# Designing a minibinder against a bacterial DUF255 domain-containing protein

Target, a bacterial DUF255 domain-containing protein: MKYIVLTLLLISSLWSVELGWSDDYEASLKVAQKENKNLYILITSSTCGWCKKFKNTTLQDKEVLKMLNEKYILVHLDRDIDDFPSWMKVKSVPRHYFVTAKGKEIFTFLGYWDSLDFKSFLGDVEEKIKQDIK

Starting binder: DNDARRRRKALRILRLMKRQYLEANDGEEAELFGRLMDRVIDAVERAPEITEESVEIVDDLLELLWDRFMGEDPDDYDEDEFLAEFDALMDALQ

Computed backbone of the complex, before any changes:
Amino acid sequence: MKYIVLTLLLISSLWSVELGWSDDYEASLKVAQKENKNLYILITSSTCGWCKKFKNTTLQDKEVLKMLNEKYILVHLDRDIDDFPSWMKVKSVPRHYFVTAKGKEIFTFLGYWDSLDFKSFLGDVEEKIKQDIK
Amino acid sequence: DNDARRRRKALRILRLMKRQYLEANDGEEAELFGRLMDRVIDAVERAPEITEESVEIVDDLLELLWDRFMGEDPDDYDEDEFLAEFDALMDALQ
Repeated sequence: MKYIVLTLLLISSLWSVELGWSDDYEASLKVAQKENKNLYILITSSTCGWCKKFKNTTLQDKEVLKMLNEKYILVHLDRDIDDFPSWMKVKSVPRHYFVTAKGKEIFTFLGYWDSLDFKSFLGDVEEKIKQDIK
Repeated sequence: DNDARRRRKALRILRLMKRQYLEANDGEEAELFGRLMDRVIDAVERAPEITEESVEIVDDLLELLWDRFMGEDPDDYDEDEFLAEFDALMDALQ
């Protein structure tokens, strides 16, 4: 029991360490405010096969990572472990959120997407950001 | 502009998810998925306006479809409850 709980926490921590991403939503909002950036939040679970595929394929694409790192504070949250604001949908995973530094939703979508489709969604997010400013 | 952007977002996600699934699946399950997706796509195309509420309803439809056809536990569902929820969300969208 004690070792099982410790192993689960280490696995979640390894996801964040391997990706170089925050696992603390509230702390990430403060970083986003300080850096004047928006957040990209990936929500997963430990049993999610589509999440593992996304991590091991799309998130290994250097162009995807460059696009994400240039514009966003990167956050990974485990659906079953981490705390979320009440407005977030955390049932089906992988779930993608783009959020302002003040915690307002910009854009969300569900599912596994390969590099081509994911980059296309990033373009849609940037378009919405431009329209929201107007 | 916001209506056009919301409509474009909804249709893009719907069409991409439909393509992704049908490229990998066939048979009666794929035909059902395609018909349900086409109903959502048609509703979004025909709607006189796409509000923020409309976008949320489409996202709920996508989550329902994802759980039924692509979820981790696709055999753990009640088909009548699924179709009733789908129809209720479609009514709310229209």

All structures and effects on binding described here come from a prediction model, and none from a laboratory measurement.

## Helix 3 and the loop after it

Round 1 puts glutamate in place of Met70, a binder helix 3 residue whose backbone hydrogen-bonds to target Trp50. Against the starting design, which serves as the reference, predicted binding is far weaker. The variant has no reliable placement. Glutamate could make the same backbone bond, so that contact does not explain the loss; a charge may be unwelcome beside the aromatic ring.

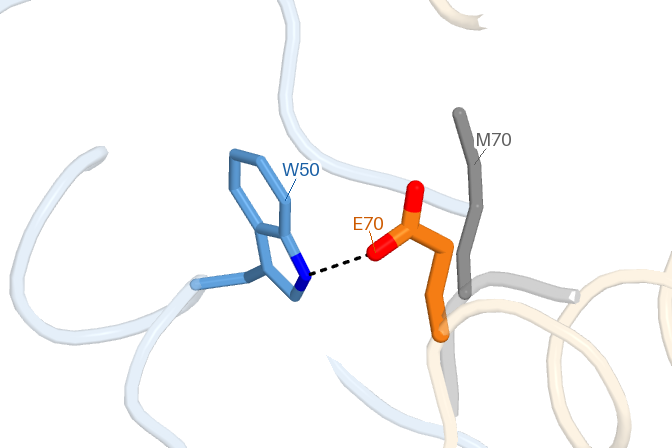
Glutamate in place of Met70 near target Trp50, with the old side chain gray, the new one orange and target residues blue. In every panel, a dashed line is a polar contact in that particular model; the description keeps to bonds found in a majority of the models.

Round 2 tries leucine in place of Glu72, a binder loop residue that hydrogen-bonds to target Thr47 and the Cys48 backbone and rests against Cys48. The variant shows a large loss of predicted affinity, and its position on the target is uncertain. Leucine's side chain cannot form hydrogen bonds, which this particular design may depend on.

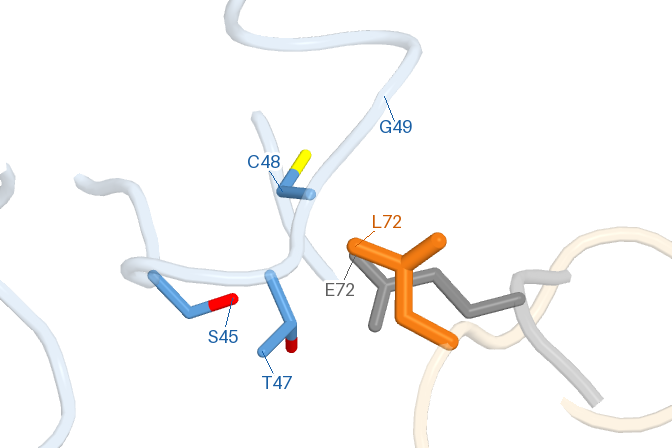
Leucine in place of Glu72, near target Thr47, Cys48 and Gly49.

Round 3 combines asparagine in place of Asp1, which has no lasting target contact, with glutamate in place of Asp59, which forms salt bridges with target Lys89 and Arg95. What the pair produces is much weaker modelled binding, with no dependable pose. A longer acid may fit those bridges poorly, though neither change is isolated.

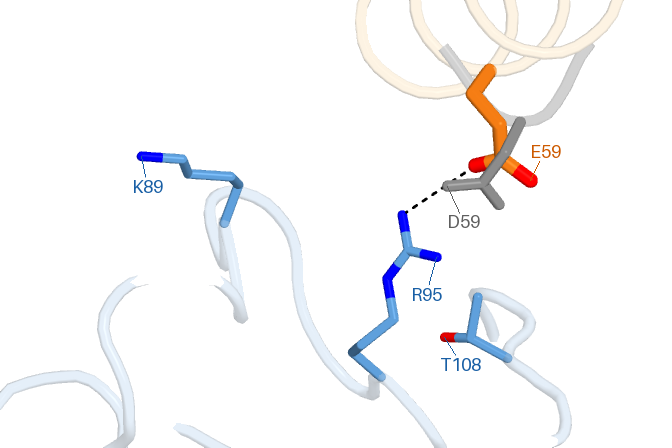
Glutamate in place of Asp59, near target Lys89, Arg95 and Thr108.

Round 4 sets phenylalanine in place of Trp66, which lies against target Trp50, Leu110 and Gly111, and aspartate in place of Glu72, the partner of target Thr47 and Cys48. The predicted advantage goes to the reference by a wide margin. No clear complex emerges. Both side chains shrink, and either could fall short of its partners.

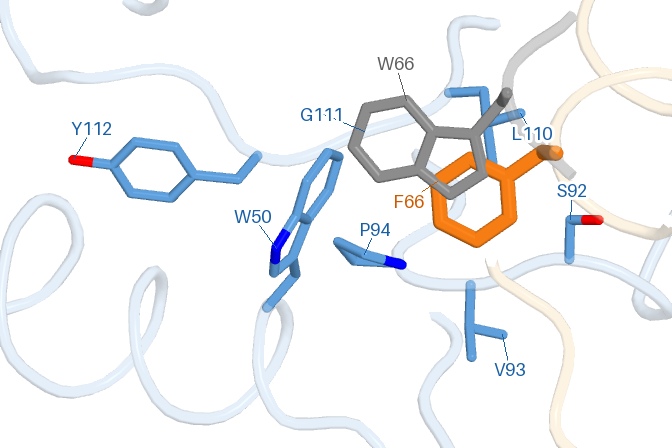
Phenylalanine in place of Trp66, near target Trp50, Leu110 and Gly111.

## The contact faces of helices 1 and 3

Round 5 brings histidine in place of Arg12 and leucine in place of Glu63. On binder helix 1, Arg12 hydrogen-bonds to target Ser120 and pairs with Asp124; on helix 3, Glu63 hydrogen-bonds to target Ser92, touches Leu110 and pairs with Arg95. Predicted affinity drops sharply, and the model cannot place the variant with confidence. Losing either salt bridge could be responsible.

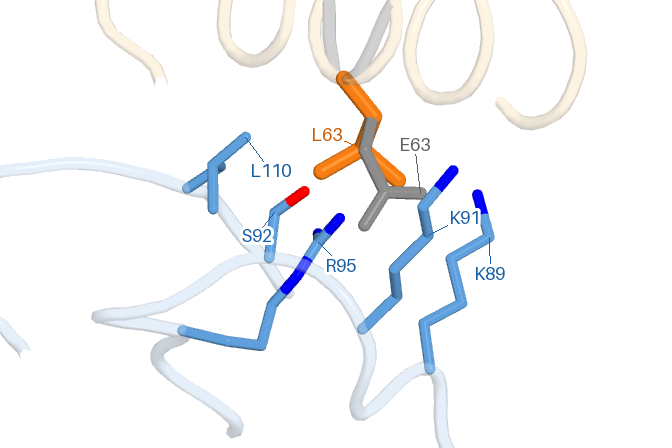
Leucine in place of Glu63, overlaid on the reference pose near target Ser92, Arg95 and Leu110.

Round 6 again uses histidine in place of Arg12, now with methionine in place of Lys9, which leans on target Phe107. These changes produce much tighter predicted binding, and the variant becomes the reference. Met9 reaches target Phe107, Phe121 and Asp124, while His12 only grazes the target. An uncharged, flexible chain plausibly suits the two aromatic rings better than lysine. Since histidine is tolerated here, suspicion for round 5 shifts toward Leu63.

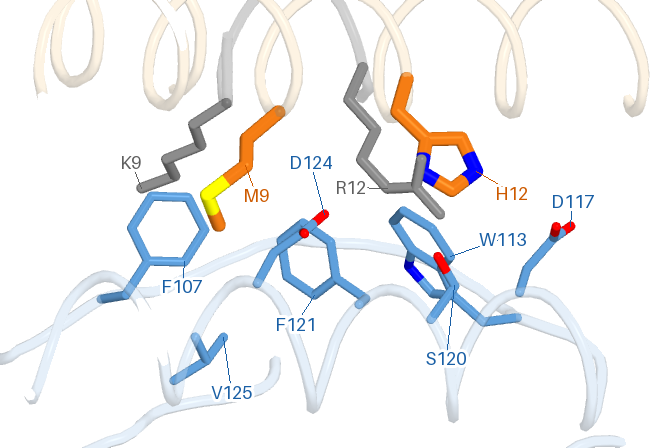
Methionine in place of Lys9 and histidine in place of Arg12, near target Phe107, Phe121 and Asp124.

Round 7 tests arginine in place of Leu16, which touches target Trp113, and asparagine in place of Asp60, which pairs with target Lys89. In computed binding, the reference is far ahead. The variant finds no convincing pose. A charge at a hydrophobic contact, a lost salt bridge, or both may be the cause.

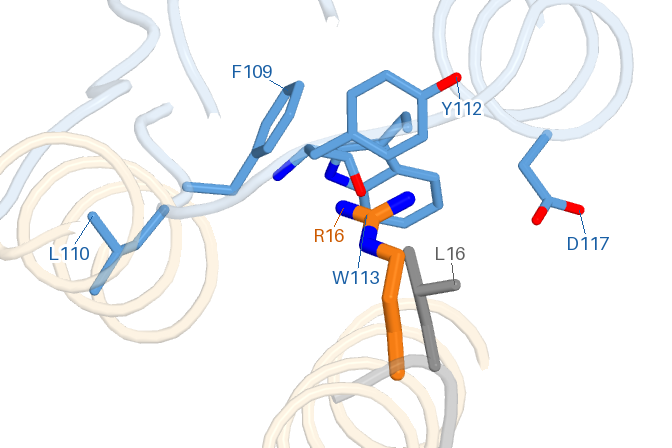
Arginine in place of Leu16, overlaid on the reference pose near target Trp113 and Asp117.

Round 8 introduces lysine in place of Asn2, which touches target Gln131, and leucine in place of Ile13, which sits against target Phe107, Trp113 and Phe121. The variant gains predicted affinity, and both changes carry forward. Each position keeps its partners, and Leu13 adds target Phe109. Leucine's shape may suit this aromatic cluster, but its share of the gain is unknown.

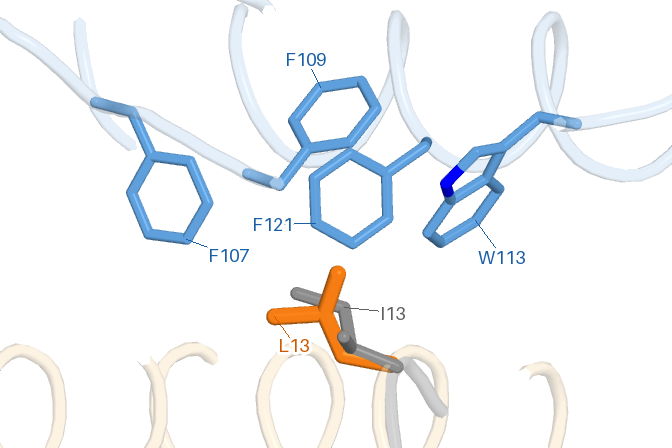
Leucine in place of Ile13, among target Phe107, Phe109, Trp113 and Phe121.

## The target surface around Ser92 and Leu110

Round 9 puts arginine in place of Glu63, the partner of target Ser92, Arg95 and Leu110, and glutamine in place of Asp67, which bonds to target Lys91 and Ser92. The result is far weaker expected binding, with no trustworthy placement. Removing two acids and adding a positive charge probably clashes with this basic stretch of the target.

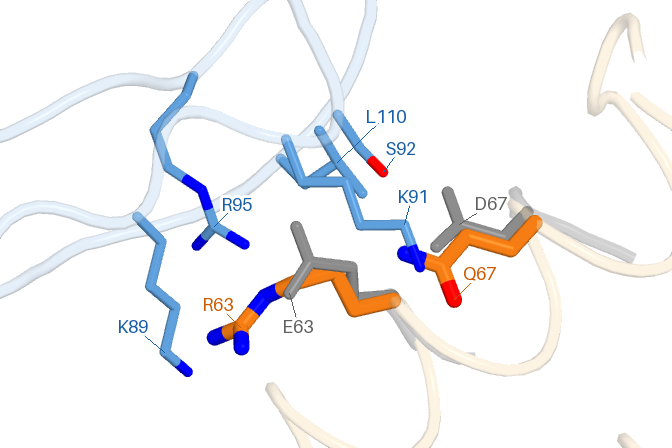
Arginine in place of Glu63 and glutamine in place of Asp67, overlaid on the reference pose near target Lys91, Ser92 and Arg95.

Round 10 tries valine in place of Trp66, which spans target Trp50, Leu110 and Gly111. The binding prediction strongly favors the reference. Of those target partners, valine retains only Leu110, which binder Glu63 no longer touches. Hydrophobic character alone seems insufficient where tryptophan's broad ring covers several residues.

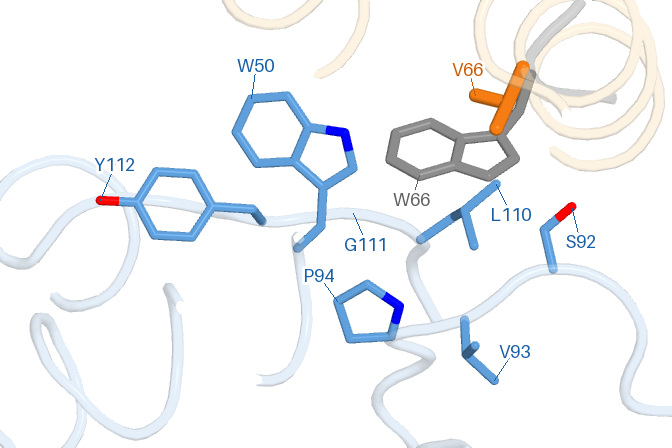
Valine in place of Trp66, near target Trp50, Leu110 and Gly111.

Round 11 has a single change, lysine in place of Glu63, the acid bonded to target Ser92 and Arg95. Predicted affinity suffers a large loss, and the binding arrangement is unresolved. Reversing the charge likely turns attraction to target Arg95 into repulsion.

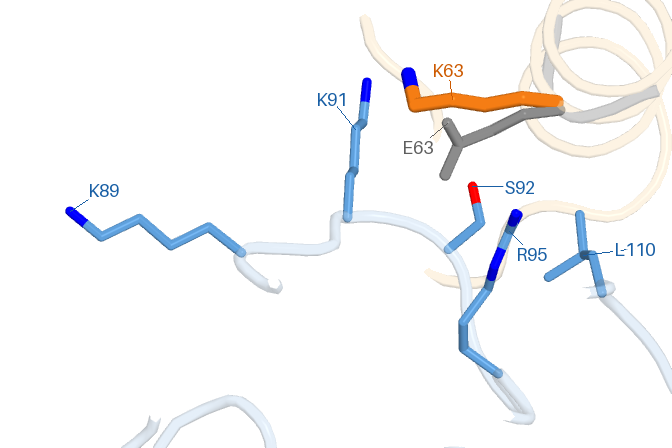
Lysine in place of Glu63, near target Lys91, Ser92 and Arg95.

## Contacts around target Asp117 and Lys91

Round 12 restores arginine in place of His12, which in the current reference touches target Trp113 and Phe121 and hydrogen-bonds to Asp117. This leaves modelled binding essentially unaltered, so histidine stays. Arginine recovers its bonds to target Ser120 and Asp124, while binder Arg8 loses its bridge to that aspartate. The tie suggests that Met9 supplies most of the gain in round 6.

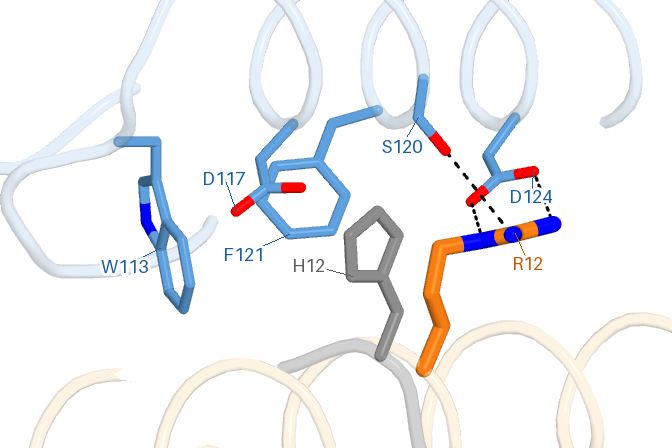
Arginine in place of His12, near target Asp117, Ser120 and Asp124.

Round 13 pairs isoleucine in place of Leu16, which contacts target Trp113 and Asp117, with threonine in place of Asp67, which bonds to target Lys91 and Ser92. Predicted binding is about tied with the reference, which is kept. Ile16 holds the same partners, Thr67 merely brushes target Ser92, and binder Asp59 and Asp60 let go of target Lys89. The bridges lost here appear dispensable in this setting.

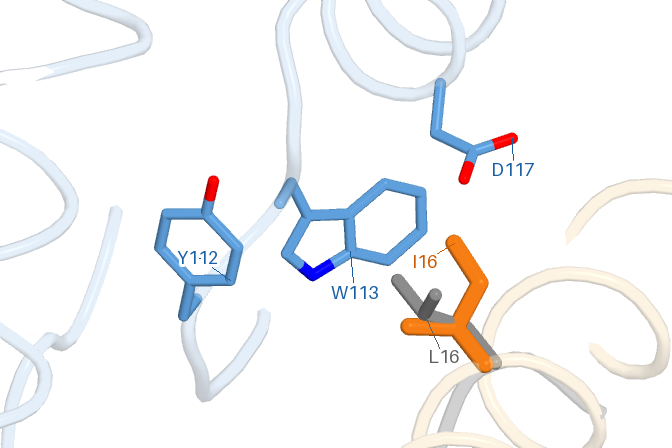
Isoleucine in place of Leu16, near target Tyr112, Trp113 and Asp117.

Round 14 sets tyrosine in place of Glu63, which still engages target Ser92, Arg95 and Leu110. Computed affinity falls steeply. Tyrosine lies against target Lys89, Lys91, Ser92 and Arg95 and hydrogen-bonds to the backbone there, but forms no salt bridge. Every replacement tried here removes the negative charge, which extra surface contact apparently cannot make up for.

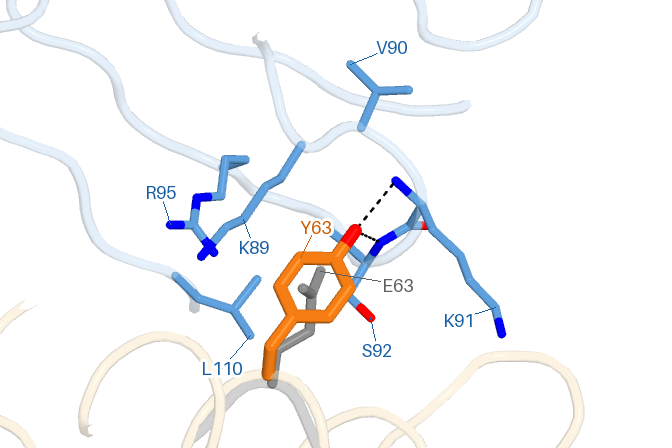
Tyrosine in place of Glu63, near target Lys89, Lys91, Ser92 and Arg95.

## Along helix 1, from target Gln131 to Trp113

Round 15 tests methionine in place of Arg5, which touches target Glu127, sits near the like charge of Lys128 and hydrogen-bonds to Gln131. What it produces is much the same predicted binding, and the reference stands. Met5 rests against all three target residues. Relief from repulsion may offset the lost hydrogen bond.

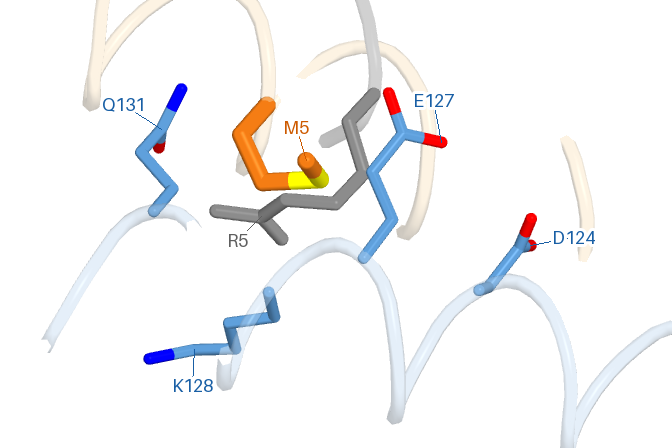
Methionine in place of Arg5, near target Glu127, Lys128 and Gln131.

Round 16 brings phenylalanine in place of Leu16, beside target Trp113 and Asp117, and glutamine in place of Asp59, which pairs with target Lys89 and Arg95. The reference has the advantage in predicted binding. Phe16 keeps leucine's partners, Gln59 trades the salt bridges for a hydrogen bond to the target Thr108 backbone, and binder Glu63 loses part of its hold on target Ser92. The missing charge may matter, although the bulkier ring cannot be ruled out.

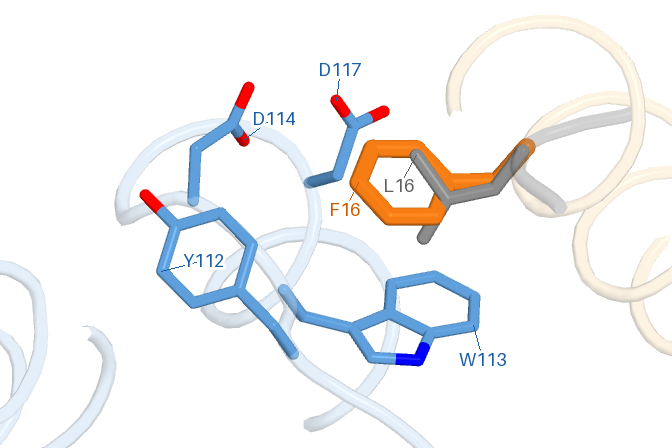
Phenylalanine in place of Leu16, near target Trp113 and Asp117.

Round 17 puts arginine in place of Met17, which has no consistent target contact in the reference. Predicted affinity rises, and this variant becomes the reference. Arg17 lies against target Trp113 and hydrogen-bonds to the backbone of Leu110 and Tyr112. Its long chain probably brings hydrogen-bond donors within reach of backbone carbonyls. Binder His12 also gains bonds to target Ser120 and Asp124, while a few other helix 1 contacts lapse.

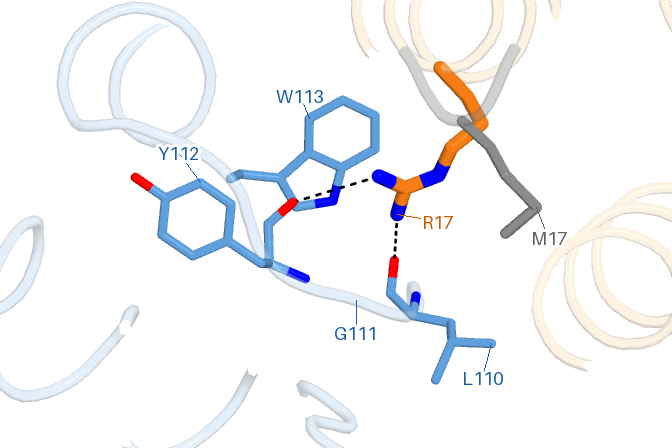
Arginine in place of Met17, near target Leu110, Tyr112 and Trp113.

Round 18 combines methionine in place of Arg5, next to target Lys128 and Gln131, with arginine in place of Glu72, now bonded to the backbone of target Gly49 and Trp50. Together they leave expected binding about unchanged, and neither is kept. Met5 touches target Glu127, Lys128 and Gln131, while Arg72 makes no stable contact. The contrast with round 2 may mean that the revised helix 1 makes the loop less important, or that arginine is better tolerated than leucine.

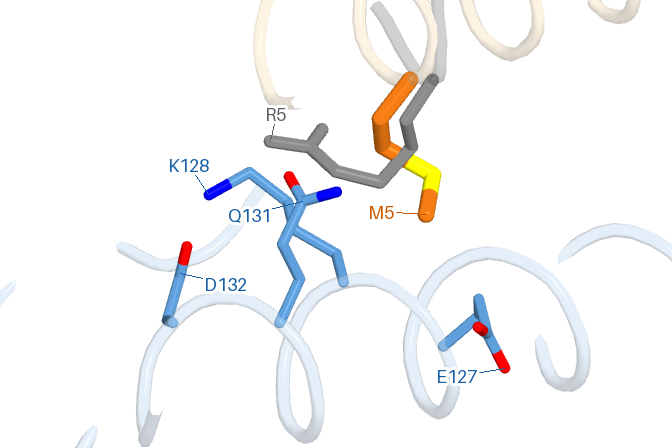
Methionine in place of Arg5, near target Glu127, Lys128, Gln131 and Asp132.

Round 19 tries valine in place of Leu13, which contacts target Phe107, Phe109 and Phe121, and methionine in place of Leu16, which contacts target Trp113, Asp117 and Phe121. Modelled binding is roughly level with the reference, which stays. Val13 loses target Phe109 and Met16 loses target Asp117. Both positions seem to accept several aliphatic shapes, so the Phe109 contact alone is a doubtful explanation for round 8.

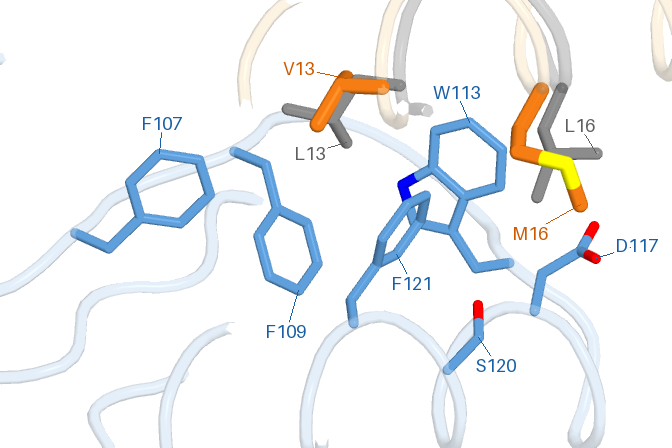
Valine in place of Leu13 and methionine in place of Leu16, near target Phe107, Phe109, Trp113 and Phe121.

## The whole interface

The best design is the round 17 variant, which has a confidently modelled interface and far better predicted binding than the start. It carries Lys2, Met9, His12, Leu13 and Arg17, all on binder helix 1.

Final binder: DKDARRRRMALHLLRLRKRQYLEANDGEEAELFGRLMDRVIDAVERAPEITEESVEIVDDLLELLWDRFMGEDPDDYDEDEFLAEFDALMDALQ

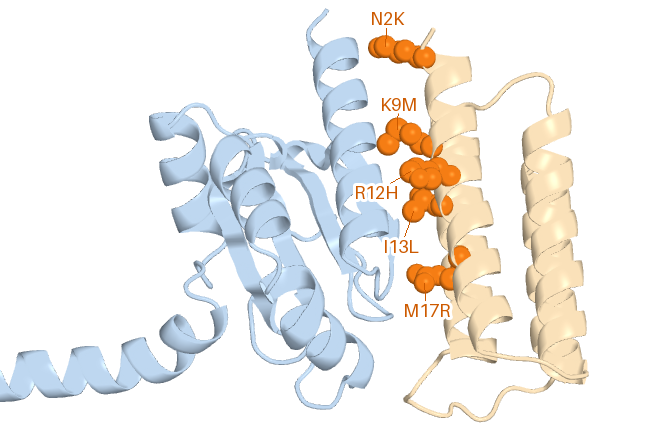
The final complex, with the target pale blue, the binder pale orange and side chains that differ from the start as orange spheres.

On binder helix 1, the predictions favor nonpolar side chains at positions 9, 13 and 16, facing target Phe107, Phe109, Trp113 and Phe121. Methionine appears preferable to lysine at 9, while 13 and 16 allow some aliphatic variety. Arginine at 17, reaching the target backbone, is the only change that improves predicted binding when made alone. Position 12 accepts histidine or arginine, and position 5 arginine or methionine.

On binder helix 3, the predictions favor keeping Glu63 against target Ser92 and Arg95, and the broad ring of binder Trp66 across target Trp50, Leu110 and Gly111. Binder Met70 is worth retaining, as is Asp59 on less direct evidence. Binder Asp67 looks more negotiable, and the value of Glu72 may depend on the rest of the design.

The predictions argue most clearly against removing the negative charge at binder position 63, placing a small side chain at 66, or adding an acid at 70. Arginine and phenylalanine at 16 also call for caution, although each appears only alongside another change.